A patch of protein that mixes acidic side chains with nonpolar ones poses a double problem for a binder, which must cover the oily surface while making up for any water it strips from the charges. The site here, formed by helices and an adjoining loop of an ArsR family transcriptional regulator from Halobacteria, is such a patch.

Target sequence: MHQLDERILEHLADDGWASPGTMSRHFRFTASEDRIEERCEELRDAGLLAPIYRGASMYELTTLGYLYLAGELDADSLPRRTVG

Starting antibody Fv: VH: EVQLVESGGGLVQPGGSLRLSCAASGFYFLIINMNWVRQAPGKGLEWVGEIKNKRNSYTTHYAESVKGRFTISRDDSKNSLYLQMNSLKTEDTAVYYCARPGLGFYNDRFINLGLNPWGQGTTVTVSS VL: DIVMTQTPLSLSVTPGQPASISCKSSQSLVDSDGFNNLNWVLQKPGQSPQRLIYEASNRDSGVPDRFSGSGSGTDFTLKISRVEAEDVGVYYCMQYLSHPTFGQGTKLEIK

This is the structural model for those sequences.
């Protein structure tokens, strides 16, 4: 997990949807659009963010991404509730 | 790894004031409600108060034993939680812990799983 | 405030023997989703508290399976099937349906 990766996840948690282009222009980021895109692809492959729909350039935070930000990613400590 | 580290404890006279800090790391502090809990020497655990996250407007709640004397605040940009203690009494002598809720996810909502983790504590002694 | 009552307040156990701690709440701890909002917390000598059990019966990661929580509503139990030396400390039940309140604690010692 790079420092940039966490900035991306935090940005999505705060602002919702974003593309690498919009993030590269945001004051939180000093990284290029291409660098942000590379990290988004890695984070997507890890399941922490996803395109808002198939083929979209905009990403959103997944449930797993949000639980990562909360420090709850250890699956053994997460509750499993059955639908009742 | 999630860590909470308290500081600012010490010796103070009755009627005095003291400010405790709790440094948080390993999670996005802005999204998490925070709690203070204390333990008098040789005694059990007592909840002191809570401050809600930014989404819930930083509202605070306090135990009756400290209401009007203690103020909880936070600085999300510094990942820090604070406890301002005024008009201290000898019965405020305790180890003070910060703690946060563990989070689960159920039915499109985040849910509270009780307090996890707890910090290591900072000792406050109120004595003449 | 929801009052939490623990019994016994002190327990001395021969190693290898079982232990049982009772916790009662002044009102039901069942939330709107049907889950019991109860932690069991252990404070080992010289250490800060640590959560063992959430939702009355779910063990945290790393908690040995000799620990089990049970009960519902207002009556809850923590059992240790075979007590070991590392289990010494003070056990608290805590409700989190509202602002947290704790039982008085049960001190577990080895005979």
């Amino acid at each position: 997990m790079h420092q940039l990766d966490e900035r991306i996840l935090e940005h999505l948690a705060d602002d919702g949807w974003a593309s690498p282009g919009t993030m590269s222009r945001h004051f939180r980021f000093t990284a290029s659009e291409d660098r942000i895109e590379e990290r988004c692809e890695e984070l997507r492959d890890a399941g922490l963010l996803a395109p808002i729909y198939r083929g979209a350039s905009m990403y959103e935070l997944t449930t797993l991404g949000y639980l990562y930000l909360a420090g709850e990613l250890d699956a053994d400590s997460l509750p499993r509730r059955t639908v009742g | 790894e999630v860590q909470l580290v308290e500081s600012g404890g010490g010796l103070v006279q009755p009627g005095g004031s003291l400010r405790l800090s709790c440094a948080a790391s390993g999670f996005y502090f802005l999204i998490i409600n925070m709690n203070w809990v204390r333990q008098a020497p040789g005694k059990g655990l007592e909840w002191v108060g809570e401050i809600k996250n930014k989404r819930n407007s930083y509202t605070t709640h306090y135990a009756e034993s400290v209401k009007g004397r203690f103020t909880i605040s936070r600085d999300d940009s510094k990942n820090s939680l604070y406890l301002q203690m005024n008009s201290l009494k000898t019965e405020d002598t305790a180890v003070y812990y910060c703690a946060r809720p563990g989070l689960g996810f159920y039915n499109d909502r985040f849910i509270n799983l009780g307090l996890n983790p707890w910090g290591q504590g900072t000792t406050v002694t109120v004595s003449s | 405030d929801i009052v939490m009552t623990q019994t016994p307040l002190s327990l001395s156990v021969t190693p290898g023997q079982p232990a049982s701690i009772s916790c009662k709440s002044s009102q039901s701890l069942v939330d709107s989703d049907g889950f019991n909002n109860l932690n069991w917390v252990l404070q080992k000598p010289g250490q800060s508290p640590q959560r063992l059990i959430y939702e009355a019966s779910n063990r945290d990661s790393g908690v040995p399976d000799r620990f089990s929580g049970s009960g519902s509503g207002t009556d809850f139990t923590l059992k240790i099937s075979r007590v070991e030396a590392e289990d010494v400390g003070v056990y608290y039940c805590m409700q989190y349906l509202s602002h947290p309140t704790f039982g008085q604690g049960t001190k577990l010692e080895i005979k």

Every structure and every shift in binding described here comes from computation, not measurement. Binder residues carry H: for the heavy chain or L: for the light chain, target residues have no prefix, and numbering runs sequentially along each chain. Each variant is made from and compared with the template, the best design so far, which at first is the starting Fv.

If we swap H:Tyr28 to Gln and L:Phe35 to His, does the binder hold the target any differently? Yes, it is predicted to lose hold. In CDR-H1, H:Tyr28 lies against Glu10, Ala13, Asp14 and Leu69, hydrogen bonds to Asp14, and pairs its backbone with that of Leu69. The variant has no reliable bound structure. Since L:Phe35 in CDR-L1 has no steady contact to lose, the missing tyrosine is the likelier cause, though the swaps are not separated.

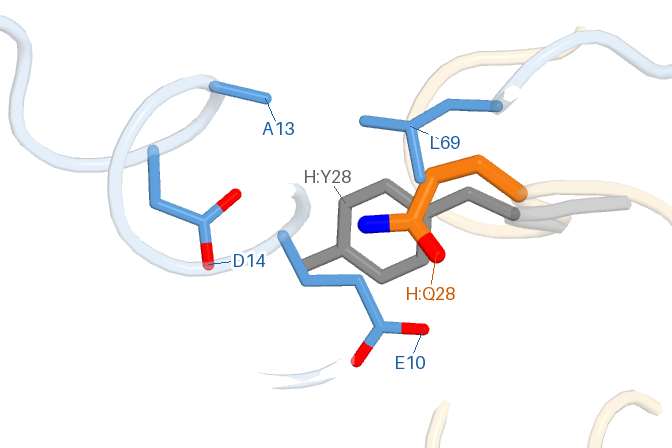
H:Tyr28 to Gln is overlaid on the template pose, with the old side chain gray, the new one orange, and the target's Glu10, Ala13, Asp14 and Leu69 blue. Each close-up shows one of several predicted models, with close polar atoms joined by dashes; the text follows the consensus of the predictions, so the two can differ.

Does the H:Arg100 to Met variant hold on more tightly? Seemingly not; its modelled grip loosens. This CDR-H3 arginine forms a salt bridge with Glu72 and a hydrogen bond to the backbone of Ala70. Methionine is also long and flexible but has neither the charge nor the donor groups, which may be why the variant cannot be placed with confidence.

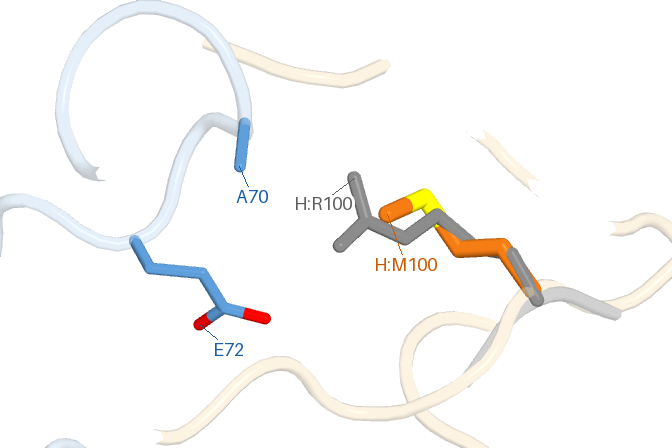
H:Arg100 to Met is overlaid on the template pose beside Ala70 and Glu72.

If a variant with H:Gly26 to Ala and H:Phe27 to Trp were made, would it lose grip? Yes, its grip is expected to loosen. In the template's CDR-H1, H:Gly26 grazes Gly71 and H:Phe27 rests on Ala70, but where their replacements would sit is uncertain. Both swaps add bulk, and losing glycine also restricts the backbone, so either could spoil the fit.

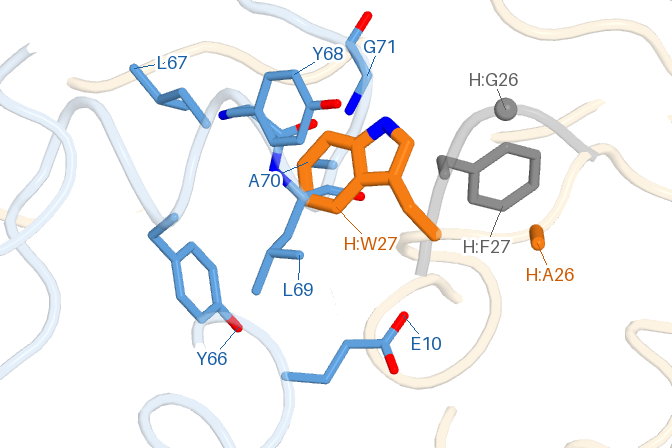
H:Gly26 to Ala and H:Phe27 to Trp are overlaid on the template pose near Glu10 and the stretch from Tyr66 to Gly71.

Does swapping H:Arg100 to Asp change the binder's hold? Yes, the computed hold weakens, and no dependable pose emerges. Aspartate cannot donate the hydrogen bond to the Ala70 backbone, and it would face Glu72 with a like charge. Together with the methionine result, this suggests that the position needs arginine's positive, hydrogen-bonding tip.

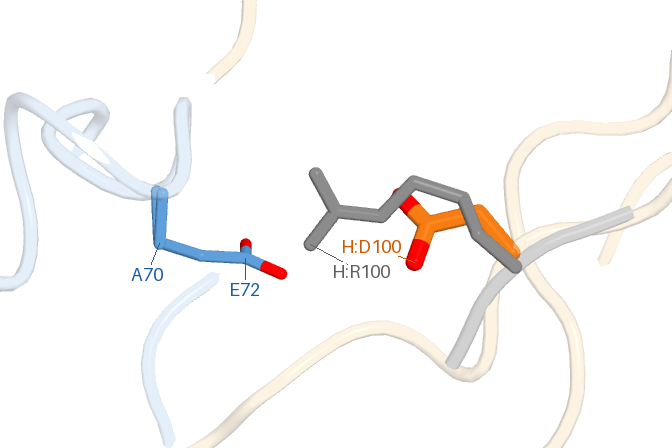
H:Arg100 to Asp is laid onto the template pose with Ala70 and Glu72.

Does the variant with H:Pro101 to Asp and L:Phe35 to Tyr bind more tightly? Seemingly not; its predicted grip stays similar, and the template is kept. H:Pro101 in CDR-H3 only brushes Glu72, and the aspartate makes no steady contact, nor does either ring at the light-chain position. Nearby, H:Leu103 loses its backbone hydrogen bond to Glu72, a loss that appears to be cheap or offset elsewhere.

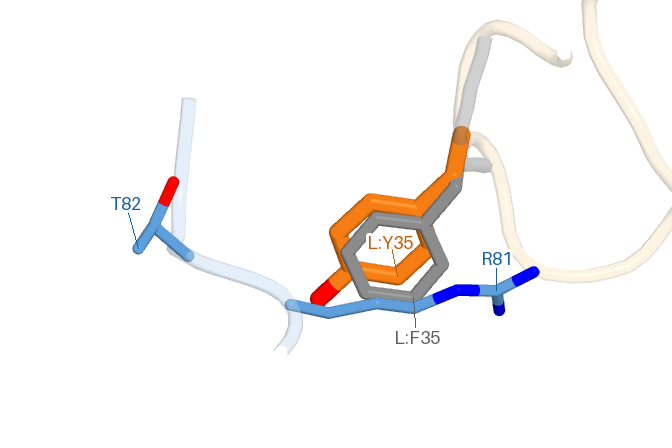
L:Phe35 to Tyr is shown with Arg81 and Thr82, the template laid onto the variant's pose.

Would an H:Tyr28 to His variant lose grip on the target? Yes, the prediction is a looser grip. Histidine keeps an aromatic ring and can form hydrogen bonds, but it is shorter and more polar than tyrosine. It may be unable to reach Asp14 while covering Leu69, although the modelled complex is too uncertain to confirm this.

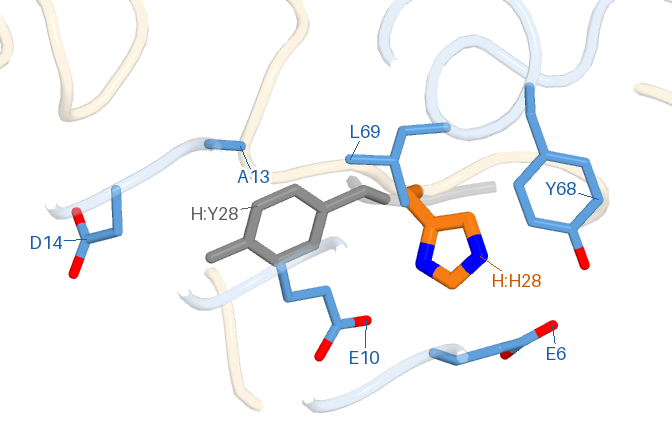
H:Tyr28 to His is shown among Glu6, Glu10, Ala13, Asp14, Tyr68 and Leu69.

If we swap H:Tyr28 to Phe, does the binder hold on any differently? Yes, it is computed to lose hold, and its placement becomes unclear. Phenylalanine retains the ring and lacks only the hydroxyl. That points to the hydrogen bond with Asp14 as an important part of what tyrosine supplies.

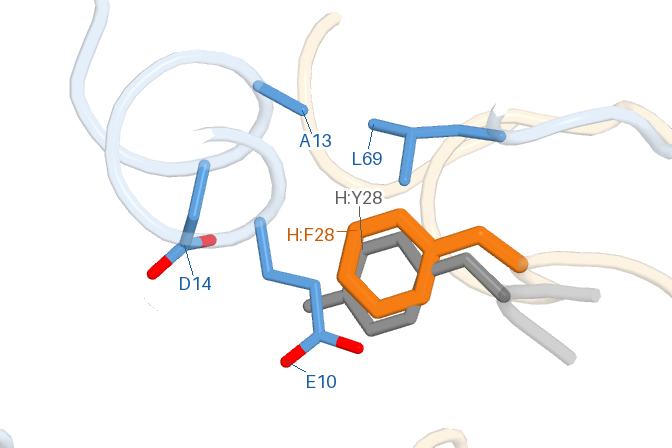
H:Tyr28 to Phe appears with Glu10, Ala13, Asp14 and Leu69.

Does the H:Ile32 to His variant cling more tightly? Apparently not; its predicted grip slackens. The CDR-H1 isoleucine sits against Ala70, whose methyl group suits a nonpolar neighbor. A flat, polar imidazole is plausibly a poorer match, and the variant settles into no convincing pose.

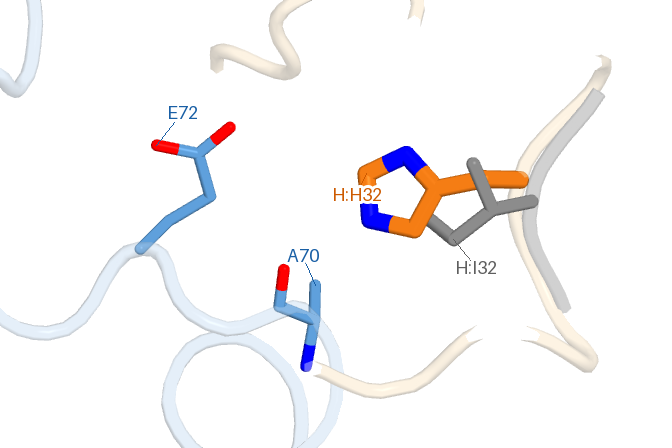
H:Ile32 to His is overlaid on the template pose near Ala70 and Glu72.

If the H:Tyr28 to Lys variant were made, would its grip slip? Yes, it is expected to. A positive charge looks attractive beside Glu10 and Asp14, yet no trustworthy bound arrangement results. A flexible lysine probably cannot replace the broad, rigid surface that tyrosine lays against those residues and Leu69.

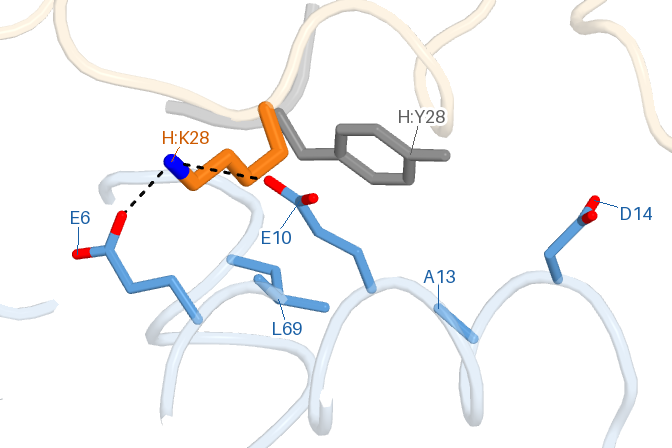
H:Tyr28 to Lys is drawn with Glu6, Glu10, Ala13, Asp14 and Leu69.

Does swapping H:Tyr28 to Arg make a difference to the hold? Yes, the modelled hold is weaker. Arginine offers a flat group and hydrogen-bond donors that could in principle suit Asp14, but its contacts cannot be assigned with confidence. As with lysine, opposite charge seems not to make up for losing the phenol ring.

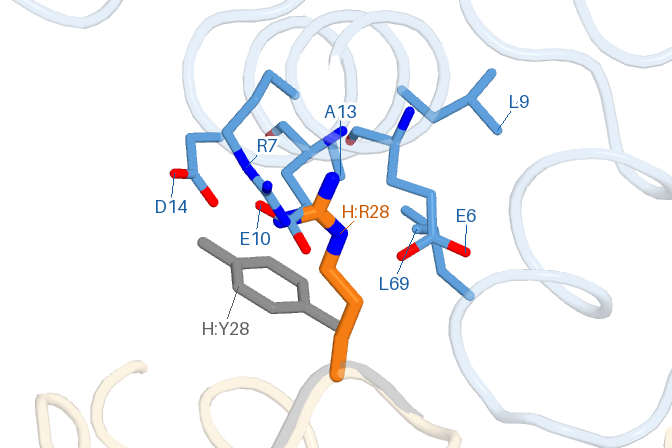
H:Tyr28 to Arg is overlaid on the template pose among residues including Glu10, Ala13, Asp14 and Leu69.

Does the H:Ile31 to Val variant hold the target more firmly? Seemingly not; the computed grip loosens. In the template, this CDR-H1 isoleucine nestles against Tyr66, Leu69 and Ala70. Valine is just one carbon smaller, yet the pose becomes unreliable, suggesting that this nonpolar patch needs the longer reach.

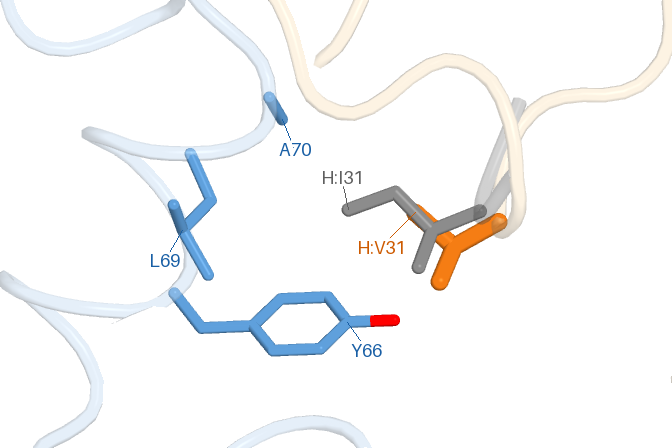
H:Ile31 to Val is laid onto the template pose beside Tyr66, Leu69 and Ala70.

Would the binder lose grip with H:Tyr28 swapped to Asp? Yes, a weaker grip is predicted, with no well-defined complex. Aspartate removes the ring that covers Ala13 and Leu69 and would bring negative charge toward Glu10 and Asp14. Repulsion may contribute, though neutral and positive replacements also fare worse than tyrosine.

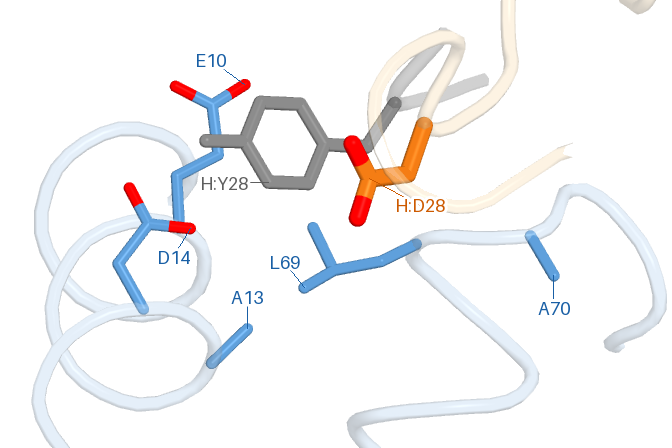
H:Tyr28 to Asp is overlaid on the template pose with Glu10, Ala13, Asp14, Leu69 and Ala70.

If we swap H:Phe110 to Leu, does the binder hold on any differently? Yes, it is predicted to hold far better, and this variant becomes the template. The CDR-H3 phenylalanine lies against Tyr66 and Leu67; leucine keeps both and also reaches Thr63, while H:Asp108 gains a hydrogen bond to Thr63. The smaller, branched side chain may let the loop seat more snugly on the helix.

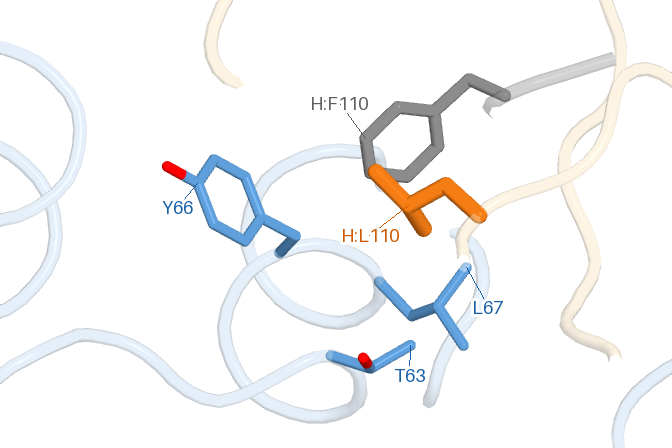
H:Phe110 to Leu is shown against Thr63, Tyr66 and Leu67.

On this new template, does H:Tyr28 to Lys give a tighter hold? Seemingly not; the modelled grip loosens greatly. The tyrosine here still contacts Glu10, Asp14 and Leu69 with its hydrogen bonds intact, whereas the lysine variant has no credible pose. The altered CDR-H3 apparently cannot compensate for losing this part of CDR-H1.

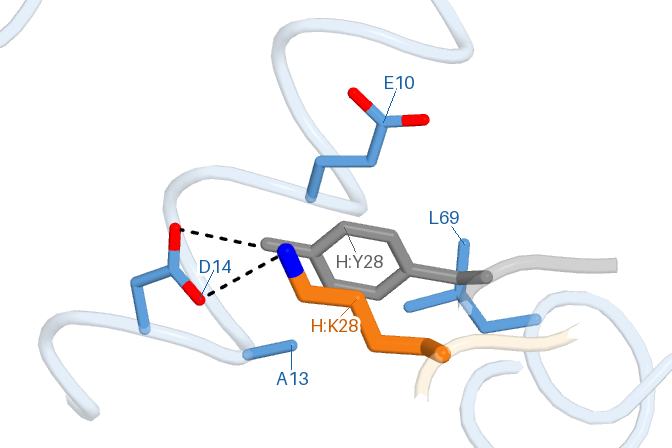
H:Tyr28 to Lys appears beside Glu10, Ala13, Asp14 and Leu69.

If the H:Leu30 to Lys variant were made, would it lose grip? No, its grip is expected to tighten, and the swap joins the template. Leucine at this CDR-H1 position simply leans on Asp14. Lysine preserves that contact and adds a salt bridge to the same residue, which seems to outweigh coming close to the like charge of the target's Arg28.

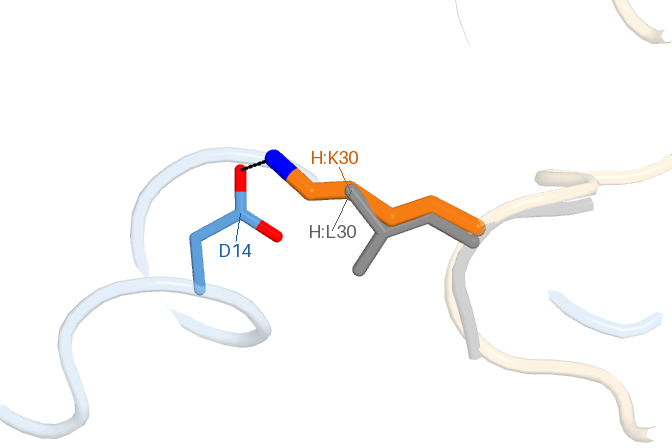
H:Leu30 to Lys is drawn with Asp14.

Does swapping H:Pro101 to His alter the hold? Yes, the computed hold is far weaker. Proline's glancing touch on Glu72 disappears, histidine finds no steady partner, and H:Leu103 no longer rests against Glu72. These changes hardly explain so large a drop. Aspartate was tolerated here in an earlier paired swap, so histidine's bulk may disturb the loop more than the loss of proline does.

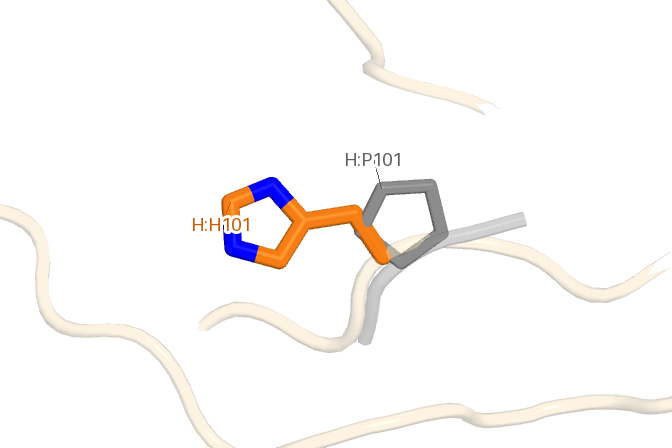
H:Pro101 to His is shown with no target residue near enough to draw.

Does the variant with H:Phe105 to Met and L:Phe35 to Leu hold on more tightly? Seemingly yes; its predicted grip improves, and both swaps enter the template. In CDR-H3, H:Phe105 contacts Thr63 and Leu67, while methionine keeps only Thr63. H:Leu103 gains contact with Tyr66, and H:Asp108 loses a hydrogen bond to Thr63. Neither side chain at the light-chain position engages the target steadily. A flexible methionine may let the loop resettle, but neither swap can be credited alone.

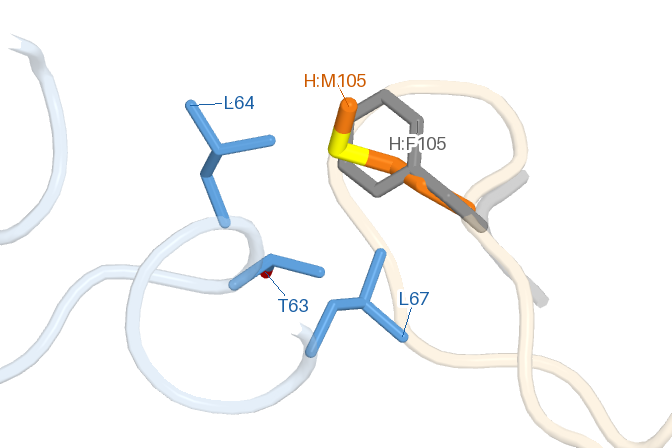
H:Phe105 to Met is shown beside Thr63, Leu64 and Leu67.

Would a variant with H:Pro101 to Gln and H:Leu110 to Pro lose grip? Yes, its grip is predicted to loosen, so the template stands. Glutamine skims Glu72 much as H:Pro101 does. H:Pro110 keeps Thr63 and Tyr66 but gives up Leu67, while H:Ile31 picks up contact with Ala70. The lost nonpolar contact or a change in loop shape could be responsible, and the two swaps' effects cannot be told apart.

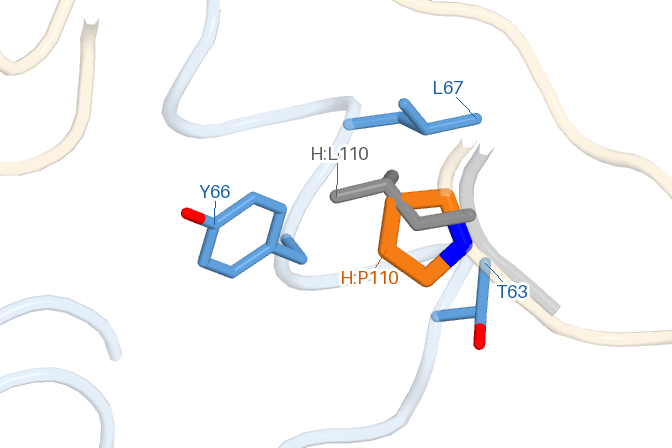
H:Leu110 to Pro appears with Thr63, Tyr66 and Leu67.

The best design overall carries H:Phe110 to Leu, H:Leu30 to Lys, H:Phe105 to Met and L:Phe35 to Leu. It is predicted to bind far better than the starting Fv, and its interface is modelled with confidence.

Final sequence: VH: EVQLVESGGGLVQPGGSLRLSCAASGFYFKIINMNWVRQAPGKGLEWVGEIKNKRNSYTTHYAESVKGRFTISRDDSKNSLYLQMNSLKTEDTAVYYCARPGLGMYNDRLINLGLNPWGQGTTVTVSS VL: DIVMTQTPLSLSVTPGQPASISCKSSQSLVDSDGLNNLNWVLQKPGQSPQRLIYEASNRDSGVPDRFSGSGSGTDFTLKISRVEAEDVGVYYCMQYLSHPTFGQGTKLEIK

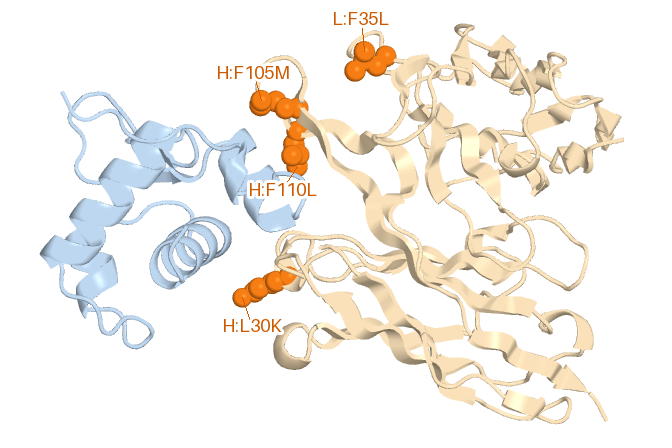
The whole final complex shows the target in pale blue, the binder in pale orange, and the side chains that differ from the start as orange spheres.

For this target, the predictions favor an interface carried by CDR-H1 and CDR-H3, with specific polar partners for the acidic residues. They call for tyrosine at H:28, supplying both a ring and a hydrogen bond to Asp14, and for lysine at H:30 to pair with that same aspartate. Arginine is preferred at H:100, where it engages Glu72 and the Ala70 backbone.

Along the helix from Thr63 to Ala70, the predictions favor nonpolar side chains of well-matched size: leucine over phenylalanine at H:110, and isoleucine at H:31 and H:32, with H:Leu103 lying against Tyr66 and Glu72. Support for H:Gly26, H:Phe27, H:Met105 and L:Leu35 comes only from paired swaps. The predictions argue against replacing H:Tyr28, even with a close relative or a positive charge, and against neutralizing or reversing H:Arg100, shortening H:Ile31, or placing histidine at H:32 or H:101.